# Side-chain replacements in a minibinder against a carrier domain

The target is a carrier domain-containing protein from Pseudomonadota.

Target sequence: MNENTVGTHTIDEIILIISEVLQLSDRVRQRMTAETQLLGAVPEFDSMAVVSVITALEEHYGFVIDDDEVEASTFETVGSLVDFVNGKLL

Starting binder sequence: SRVVVGQAPVPLDAAEIVVDVPGARPGDDVTVTIAYLDADNGLVLVRGRERLDGVTLSDRLARERERLLARVPPDADPADQIAVRVRIRRADDQ

Predicted complex (target, then binder):
């Protein structure tokens, strides 16, 4: 297990952001985990979703994301997105 | 800190990237985000940050959008693969 274990507070915040952007039901939201696959697995996670998630993260956390900081693997799972956010916060 | 004034998608059929955000004014910070997602889920992200001084943004961002549009297969809808969004923020007056 990577020492970058997902924190429960940050993962909950990220799940809410994703749910709002993708307009997911409460049932789907409640089943999400760090292992939930996003880009390439969920058809709702398209190019607009990428833009919207980036924008929402910047608004929520107050940081700026440059285009060289993210790649497809950043959006692979909920956990990979949480890891990215944790890195930006520290 | 900066306050969000607003944001809007940019239509793909627009000849240029135009800031059409209610309340935007000269001096505001503009962030343009272009995302291209190919059929194999490869991601290309292009972002530009400018100070708003008119309604049209830099030639670099327009050229990048044109380049990505040219990658869309002829039988695909560009809107399925490309998204363009502008976001306007304003420095909090001290």

Every structure here was predicted, and every statement about binding was inferred from those predictions rather than measured.

## Strand 1 and the contact around target F75

The first variant carried V4I in strand 1 of the binder, where valine only grazed target E59. Compared with the parent, meaning the best design at that point, predicted binding was about the same. Isoleucine rested more fully against E59, but an extra methyl group beside a charged side chain presumably offered little. The replacement was not kept.

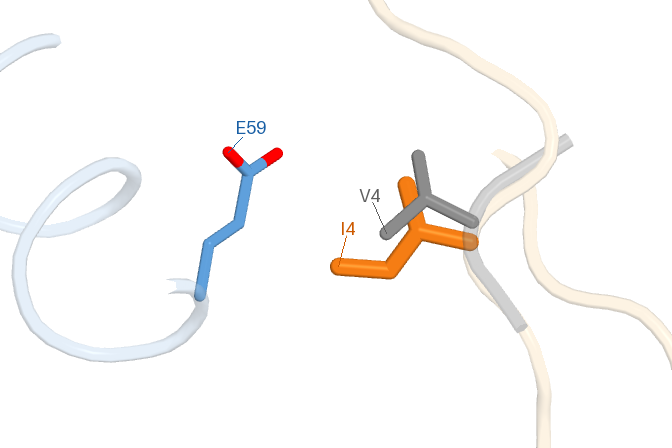
V4I beside target E59, with the old side chain in gray, the new one in orange and the target's residues in blue. The close-ups each come from a single predicted structure, whose polar contacts are dashed; some don't hold up in repeat predictions, and the text doesn't count them.

L43M changed a strand 3 leucine that sat among target V50, E71, A72 and F75. Predicted binding deteriorated sharply, and the variant could not be placed on the target with confidence. Methionine is also hydrophobic, but it is longer, unbranched and more flexible, so this largely nonpolar site may have depended on the particular shape of leucine.

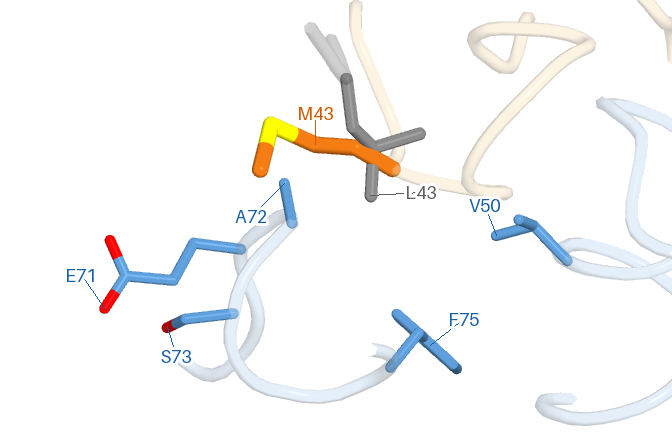
L43M laid onto the parent's pose, with target V50, E71, A72, S73 and F75.

Q7E/Q81E replaced two lightly engaged glutamines, Q7 in strand 1 near target T55 and E59, and Q81 in strand 4 near target S47. The pair seemed strongly favorable to predicted binding, and this variant became the parent. E7 now lay against target M48, while E81 still only brushed S47.

Strand 4 also adjusted. Binder A83 reached target V51, binder R85 traded its hydrogen bond to target S52 for a hydrogen bond and packing with T55, and binder R87 lost packing against T55 and E59. The gain may have come from this reseating, though it could not be assigned to either glutamate alone.

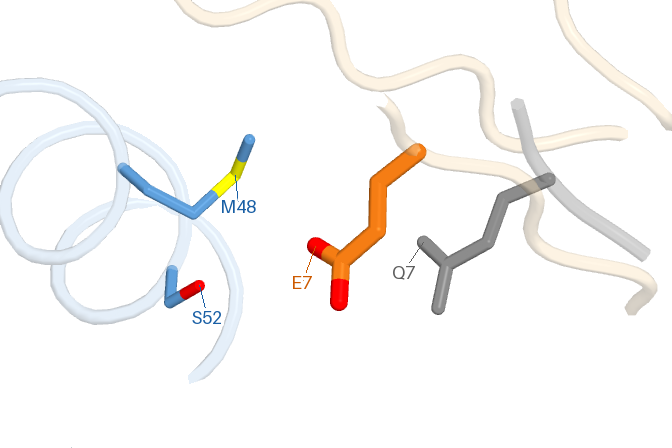
Q7E with target M48 and S52, the old binder laid onto the new pose.

L43V/R67K altered both the leucine beside target F75 and an arginine in the binder's helix that formed a salt bridge with target D67. Judged against the parent, it gave greatly diminished predicted binding, with no reliable placement. Valine may have been too short to fill the leucine's site, and lysine, though still positive, lacks arginine's reach and its broad hydrogen-bonding group. Either could have been responsible.

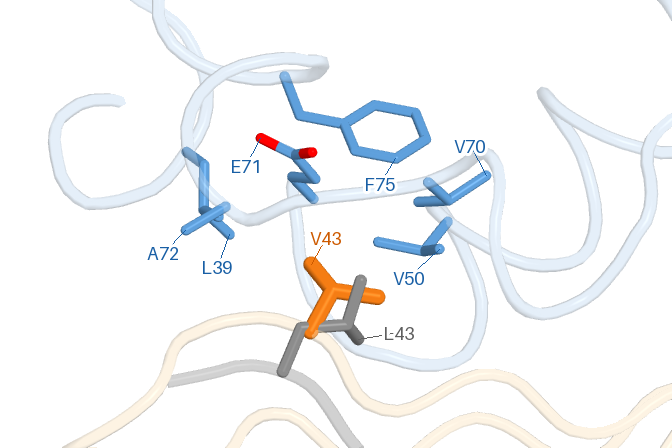
L43V with target L39, V50, V70, E71, A72 and F75.

## The neighboring faces of strands 2 and 3

T33I/A35R/L43R combined the same leucine position with two in strand 2, where T33 leaned on target V51 and A35 made slight contact with target S47 and V51. The computed effect on binding was very unfavorable, and the complex was left uncertain. Two long, charged arginines were plausibly hard to accommodate against a mostly nonpolar surface, but the three replacements were not separated.

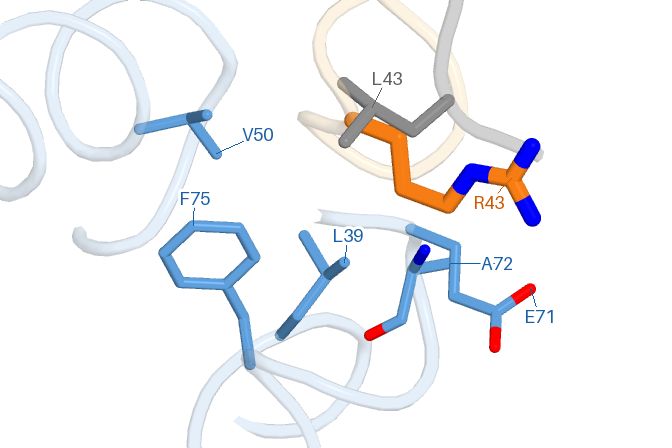
L43R laid onto the parent's pose, with target L39, V50, E71, A72 and F75.

A35N/V84I changed that alanine along with V84 in strand 4, which only skimmed target M48. The predicted outcome was a large loss of affinity, again without a dependable pose. Both side chains grew, and asparagine brought an amide that would need hydrogen-bonding partners if buried. Crowding against the target helix was one possibility, although either replacement might instead have disturbed the binder's sheet.

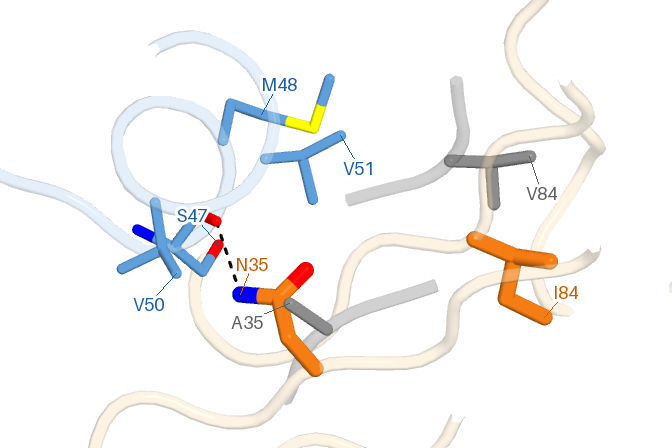
A35N/V84I with target S47, M48, V50 and V51.

N41L replaced a strand 3 asparagine that made glancing contacts with target L39, G40 and A72. In the computed comparison, the result was a loss of binding relative to the parent. Leucine found no consistent contact with the target, so the added hydrophobicity bought nothing. Asparagine often supports tight backbone turns, and it may have helped shape the chain leading to binder L43.

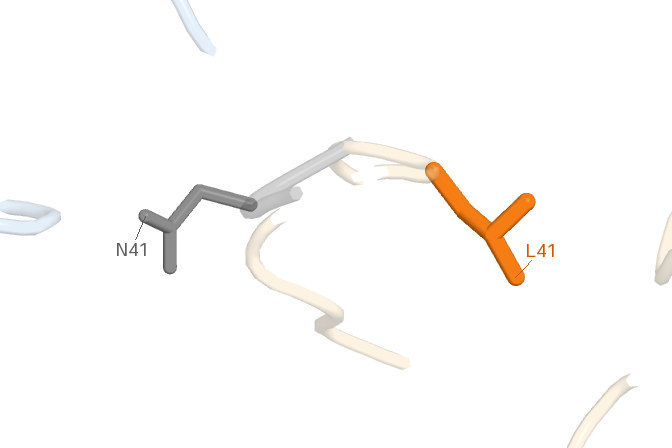
N41L with the old binder laid onto the new pose and no target residue close enough to be drawn.

L43W put an indole in place of the leucine contacting target V50, E71, A72 and F75. Modelled binding fell steeply. Tryptophan kept the first three partners but lost F75. Elsewhere, binder L37 lost target D46 and binder A83 lost target V51, while binder R85 regained its hydrogen bond to target S52. The ring was probably too bulky to settle where leucine had, shifting the rest of the sheet. As with methionine, being hydrophobic was not enough.

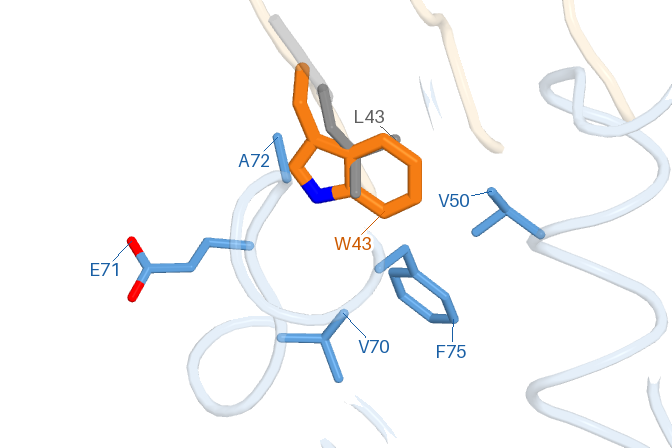
L43W with target V50, V70, E71, A72 and F75.

## Strand 3 along target I65 and D67

R47E/R85H replaced two of the binder's arginines. R47 lay against target I54 and D67, formed a salt bridge with E58, hydrogen-bonded to the backbone of I65 and made a backbone hydrogen bond with D67. R85 covered target V51 and T55 and hydrogen-bonded to the latter.

The pair appeared highly unfavorable to predicted binding, and no trustworthy pose emerged. Glutamate would have set a negative charge near target E58 and D67, while histidine would have shortened the reach from strand 4. The charge reversal was the more obvious suspect, but it was not tested alone.

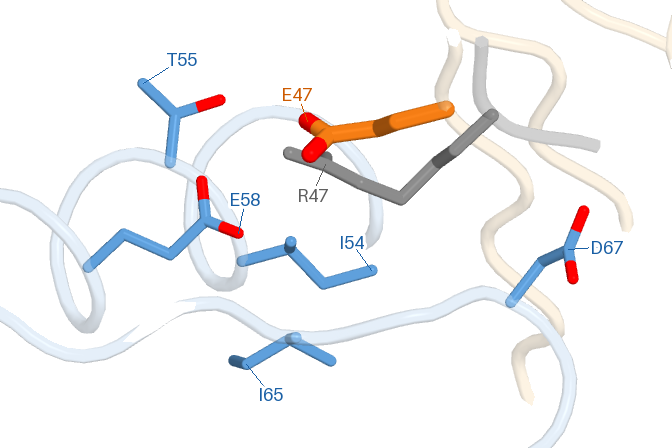
R47E laid onto the parent's pose, with target I54, T55, E58, I65 and D67.

V46N changed a strand 3 valine that had only marginal contact with target D67. Against the parent, it gave diminished predicted binding. Asparagine was just as marginal, but the adjacent binder L45 lost its contact with D67, while binder R87 recovered packing against target E59. Valine favors strand conformations more than asparagine does, so its likely role was to steady the backbone between binder L45 and R47.

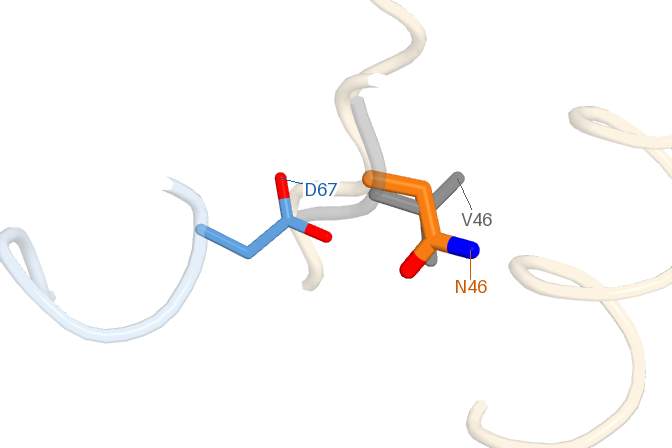
V46N beside target D67.

L43Y/L45Y/R47Y replaced three successive target-facing residues of strand 3: the leucine beside target F75, the leucine against target I54 and D67, and the arginine paired with target E58. The predicted effect on binding was severely unfavorable, and the binder's position became uncertain. Three aromatic rings probably overfilled this face, and tyrosine could not have preserved the salt bridge.

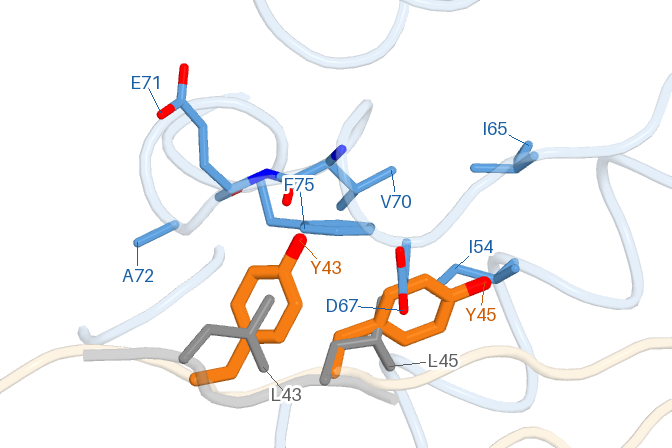
L43Y and L45Y with target I54, I65, D67, V70, E71, A72 and F75.

## Around target D46, S47 and M48

P9R replaced a strand 1 proline that just reached target M48. The predicted outcome was a gain of affinity, and the variant became the parent. R9 formed a salt bridge with target D46 and lay along M48, a pairing that suits arginine's charged tip and aliphatic stem. These contacts apparently outweighed two costs: binder A83 lost target V51, and binder E81 came close to the like charge of D46.

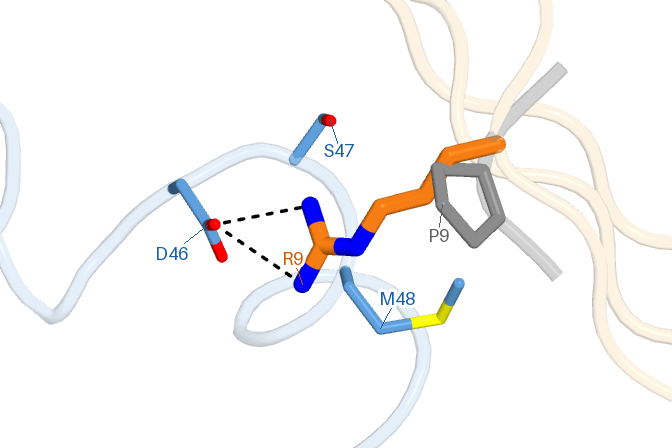
P9R with target D46, S47 and M48.

R9A/V46P changed the arginine contacting target D46 and M48, together with the valine at the fringe of target D67. Computed binding showed a large loss relative to the parent. A9 had no salt bridge and scarcely reached M48, and P46 remained peripheral. Binder L45 gained target V70, but binder R47 lost both its packing with target I54 and its backbone hydrogen bond with D67. Proline lacks an amide hydrogen and may have distorted the strand, compounding the removal of the arginine.

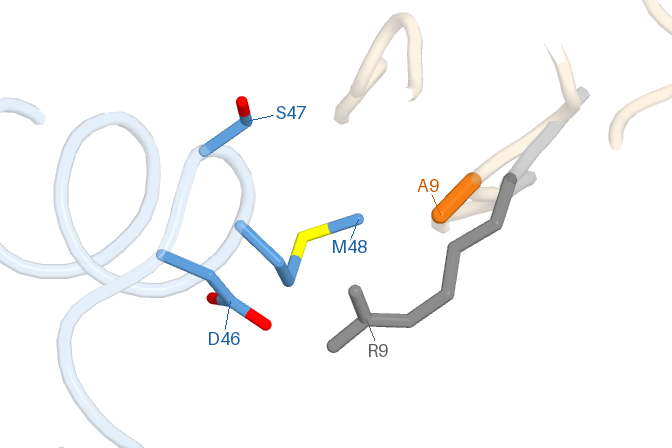
R9A with target D46, S47 and M48.

A83G removed the strand 4 methyl group that rested on target S47 and M48. Predicted binding persisted essentially unchanged, and the parent was retained. Glycine made a backbone hydrogen bond to S47 instead, which may have roughly compensated for the lost packing.

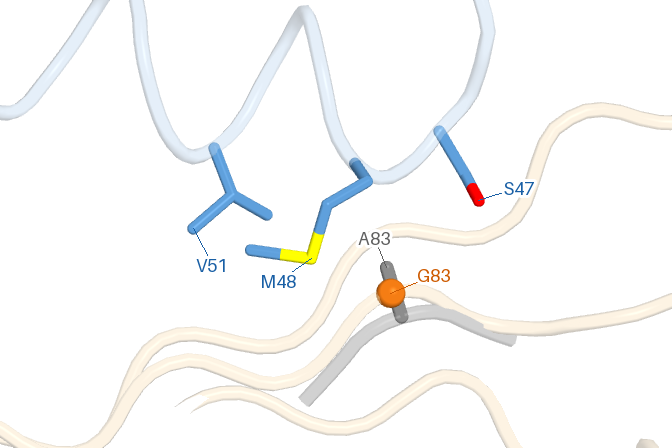
A83G with target S47, M48 and V51.

E81R reversed the charge of the binder glutamate lying near target D46. The replacement seemed strongly unfavorable to predicted binding. R81 made a backbone hydrogen bond to target S47, and binder R87 regained target T55. However, binder R9 lost its salt bridge with D46, E7 lost target M48, and R47 lost target I54. Perhaps the new arginine repelled R9, which the glutamate had helped to position. An apparent charge conflict was therefore a poor guide when considered apart from its neighbors.

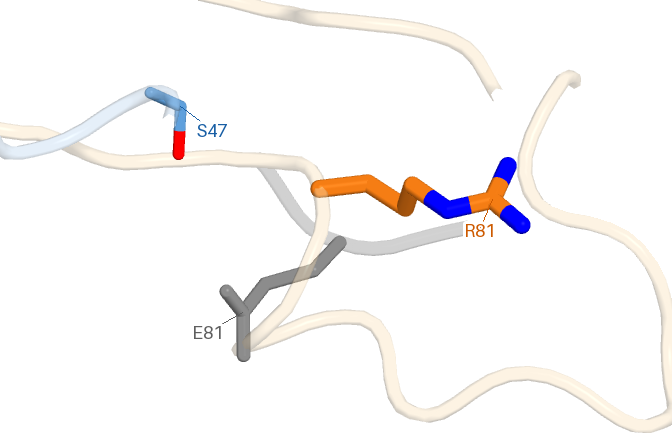
E81R beside target S47.

## Strands 2 and 4 against the target helix

T33S/G42N/A83G changed the threonine on target V51, a strand 3 glycine with no persistent target contact, and the alanine on target S47 and M48. Judged against the parent, it improved predicted binding, and all three replacements were carried forward. S33 kept V51, N42 still had no regular partner, and G83 again made its backbone hydrogen bond to S47. Binder A35 now reached target V50, and binder L45 reached target V70.

Smaller side chains may have let the sheet settle closer to the helix. Since A83G alone had been neutral, the gain probably needed T33S, G42N or some combination of the three.

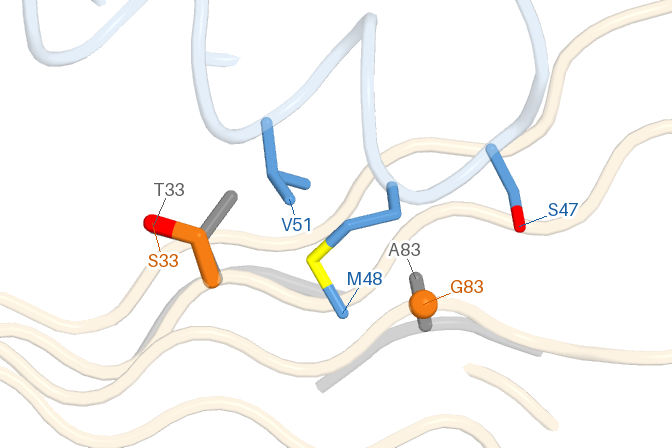
A83G and T33S with target S47, M48 and V51.

R9A/L37M changed the arginine paired with target D46 and a strand 2 leucine contacting target L39, D46 and S47. The computed effect on binding was unfavorable, and the variant was set aside. M37 kept all three partners, whereas A9 gave up the salt bridge and most of the contact with target M48. Binder A35 lost target V50, and binder E81 was no longer close to D46. Removing the arginine was the likelier cause, given the earlier benefit of P9R, but methionine could have contributed.

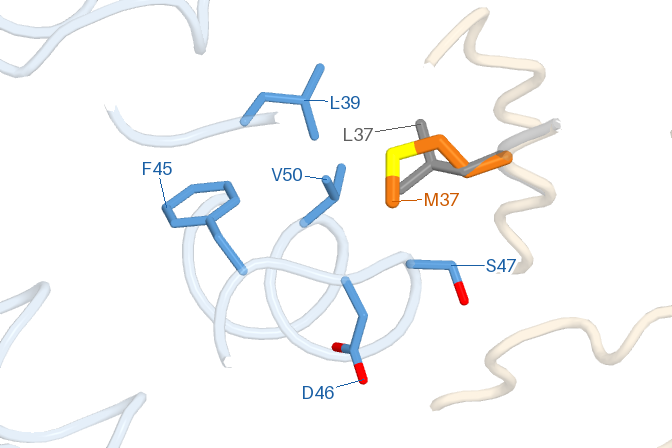
L37M with target L39, F45, D46, S47 and V50.

## The complex and the target's preferences

The best design overall carried Q7E/P9R/T33S/G42N/Q81E/A83G. It was predicted to bind far better than the starting design, with a confidently modelled interface.

Final binder sequence: SRVVVGEARVPLDAAEIVVDVPGARPGDDVTVSIAYLDADNNLVLVRGRERLDGVTLSDRLARERERLLARVPPDADPADEIGVRVRIRRADDQ

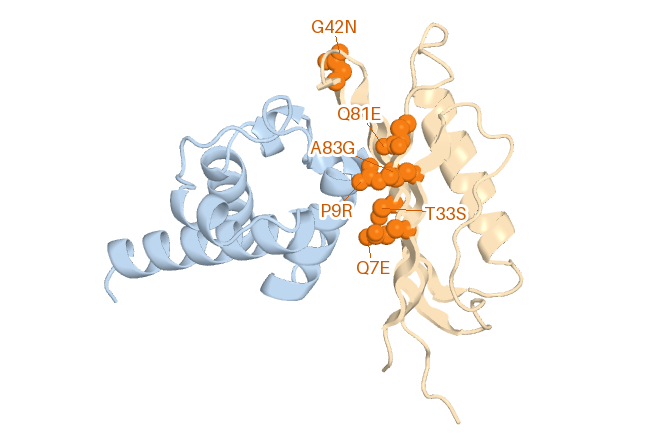
The whole final complex, with the target in pale blue, the binder in pale orange and the side chains that differ from the start as orange spheres.

The predictions favored a sheet with closely fitted aliphatic residues at its center. Leucine at binder position 43, against target V50, E71, A72 and F75, was preferred to both methionine and tryptophan. It was supported by binder L45 on target I54, D67 and V70, and by binder L37 on target L39, D46 and S47. Small residues at binder positions 33, 35 and 83 suited the helix face bearing target S47, V50 and V51.

Around this center, the predictions favored arginines reaching the target's acids: R9 to D46, R47 to E58, R67 to D67 and R87 to E59. Binder R47 also secured the target backbone at I65, and binder R85 hydrogen-bonded to target T55. Of these arginines, only R9 was isolated by a single replacement. Glutamates had a place too, with binder E7 contacting target M48 and hydrogen-bonding to S52, and E81 preferred to arginine despite the nearby target D46.

The models argued against reshaping the side chain at position 43, and, less directly, against crowding the central face with large or charged groups or putting an acid at position 47. They also favored retaining binder N41 and V46, whose slight target contacts understated their likely importance to the binder's own shape.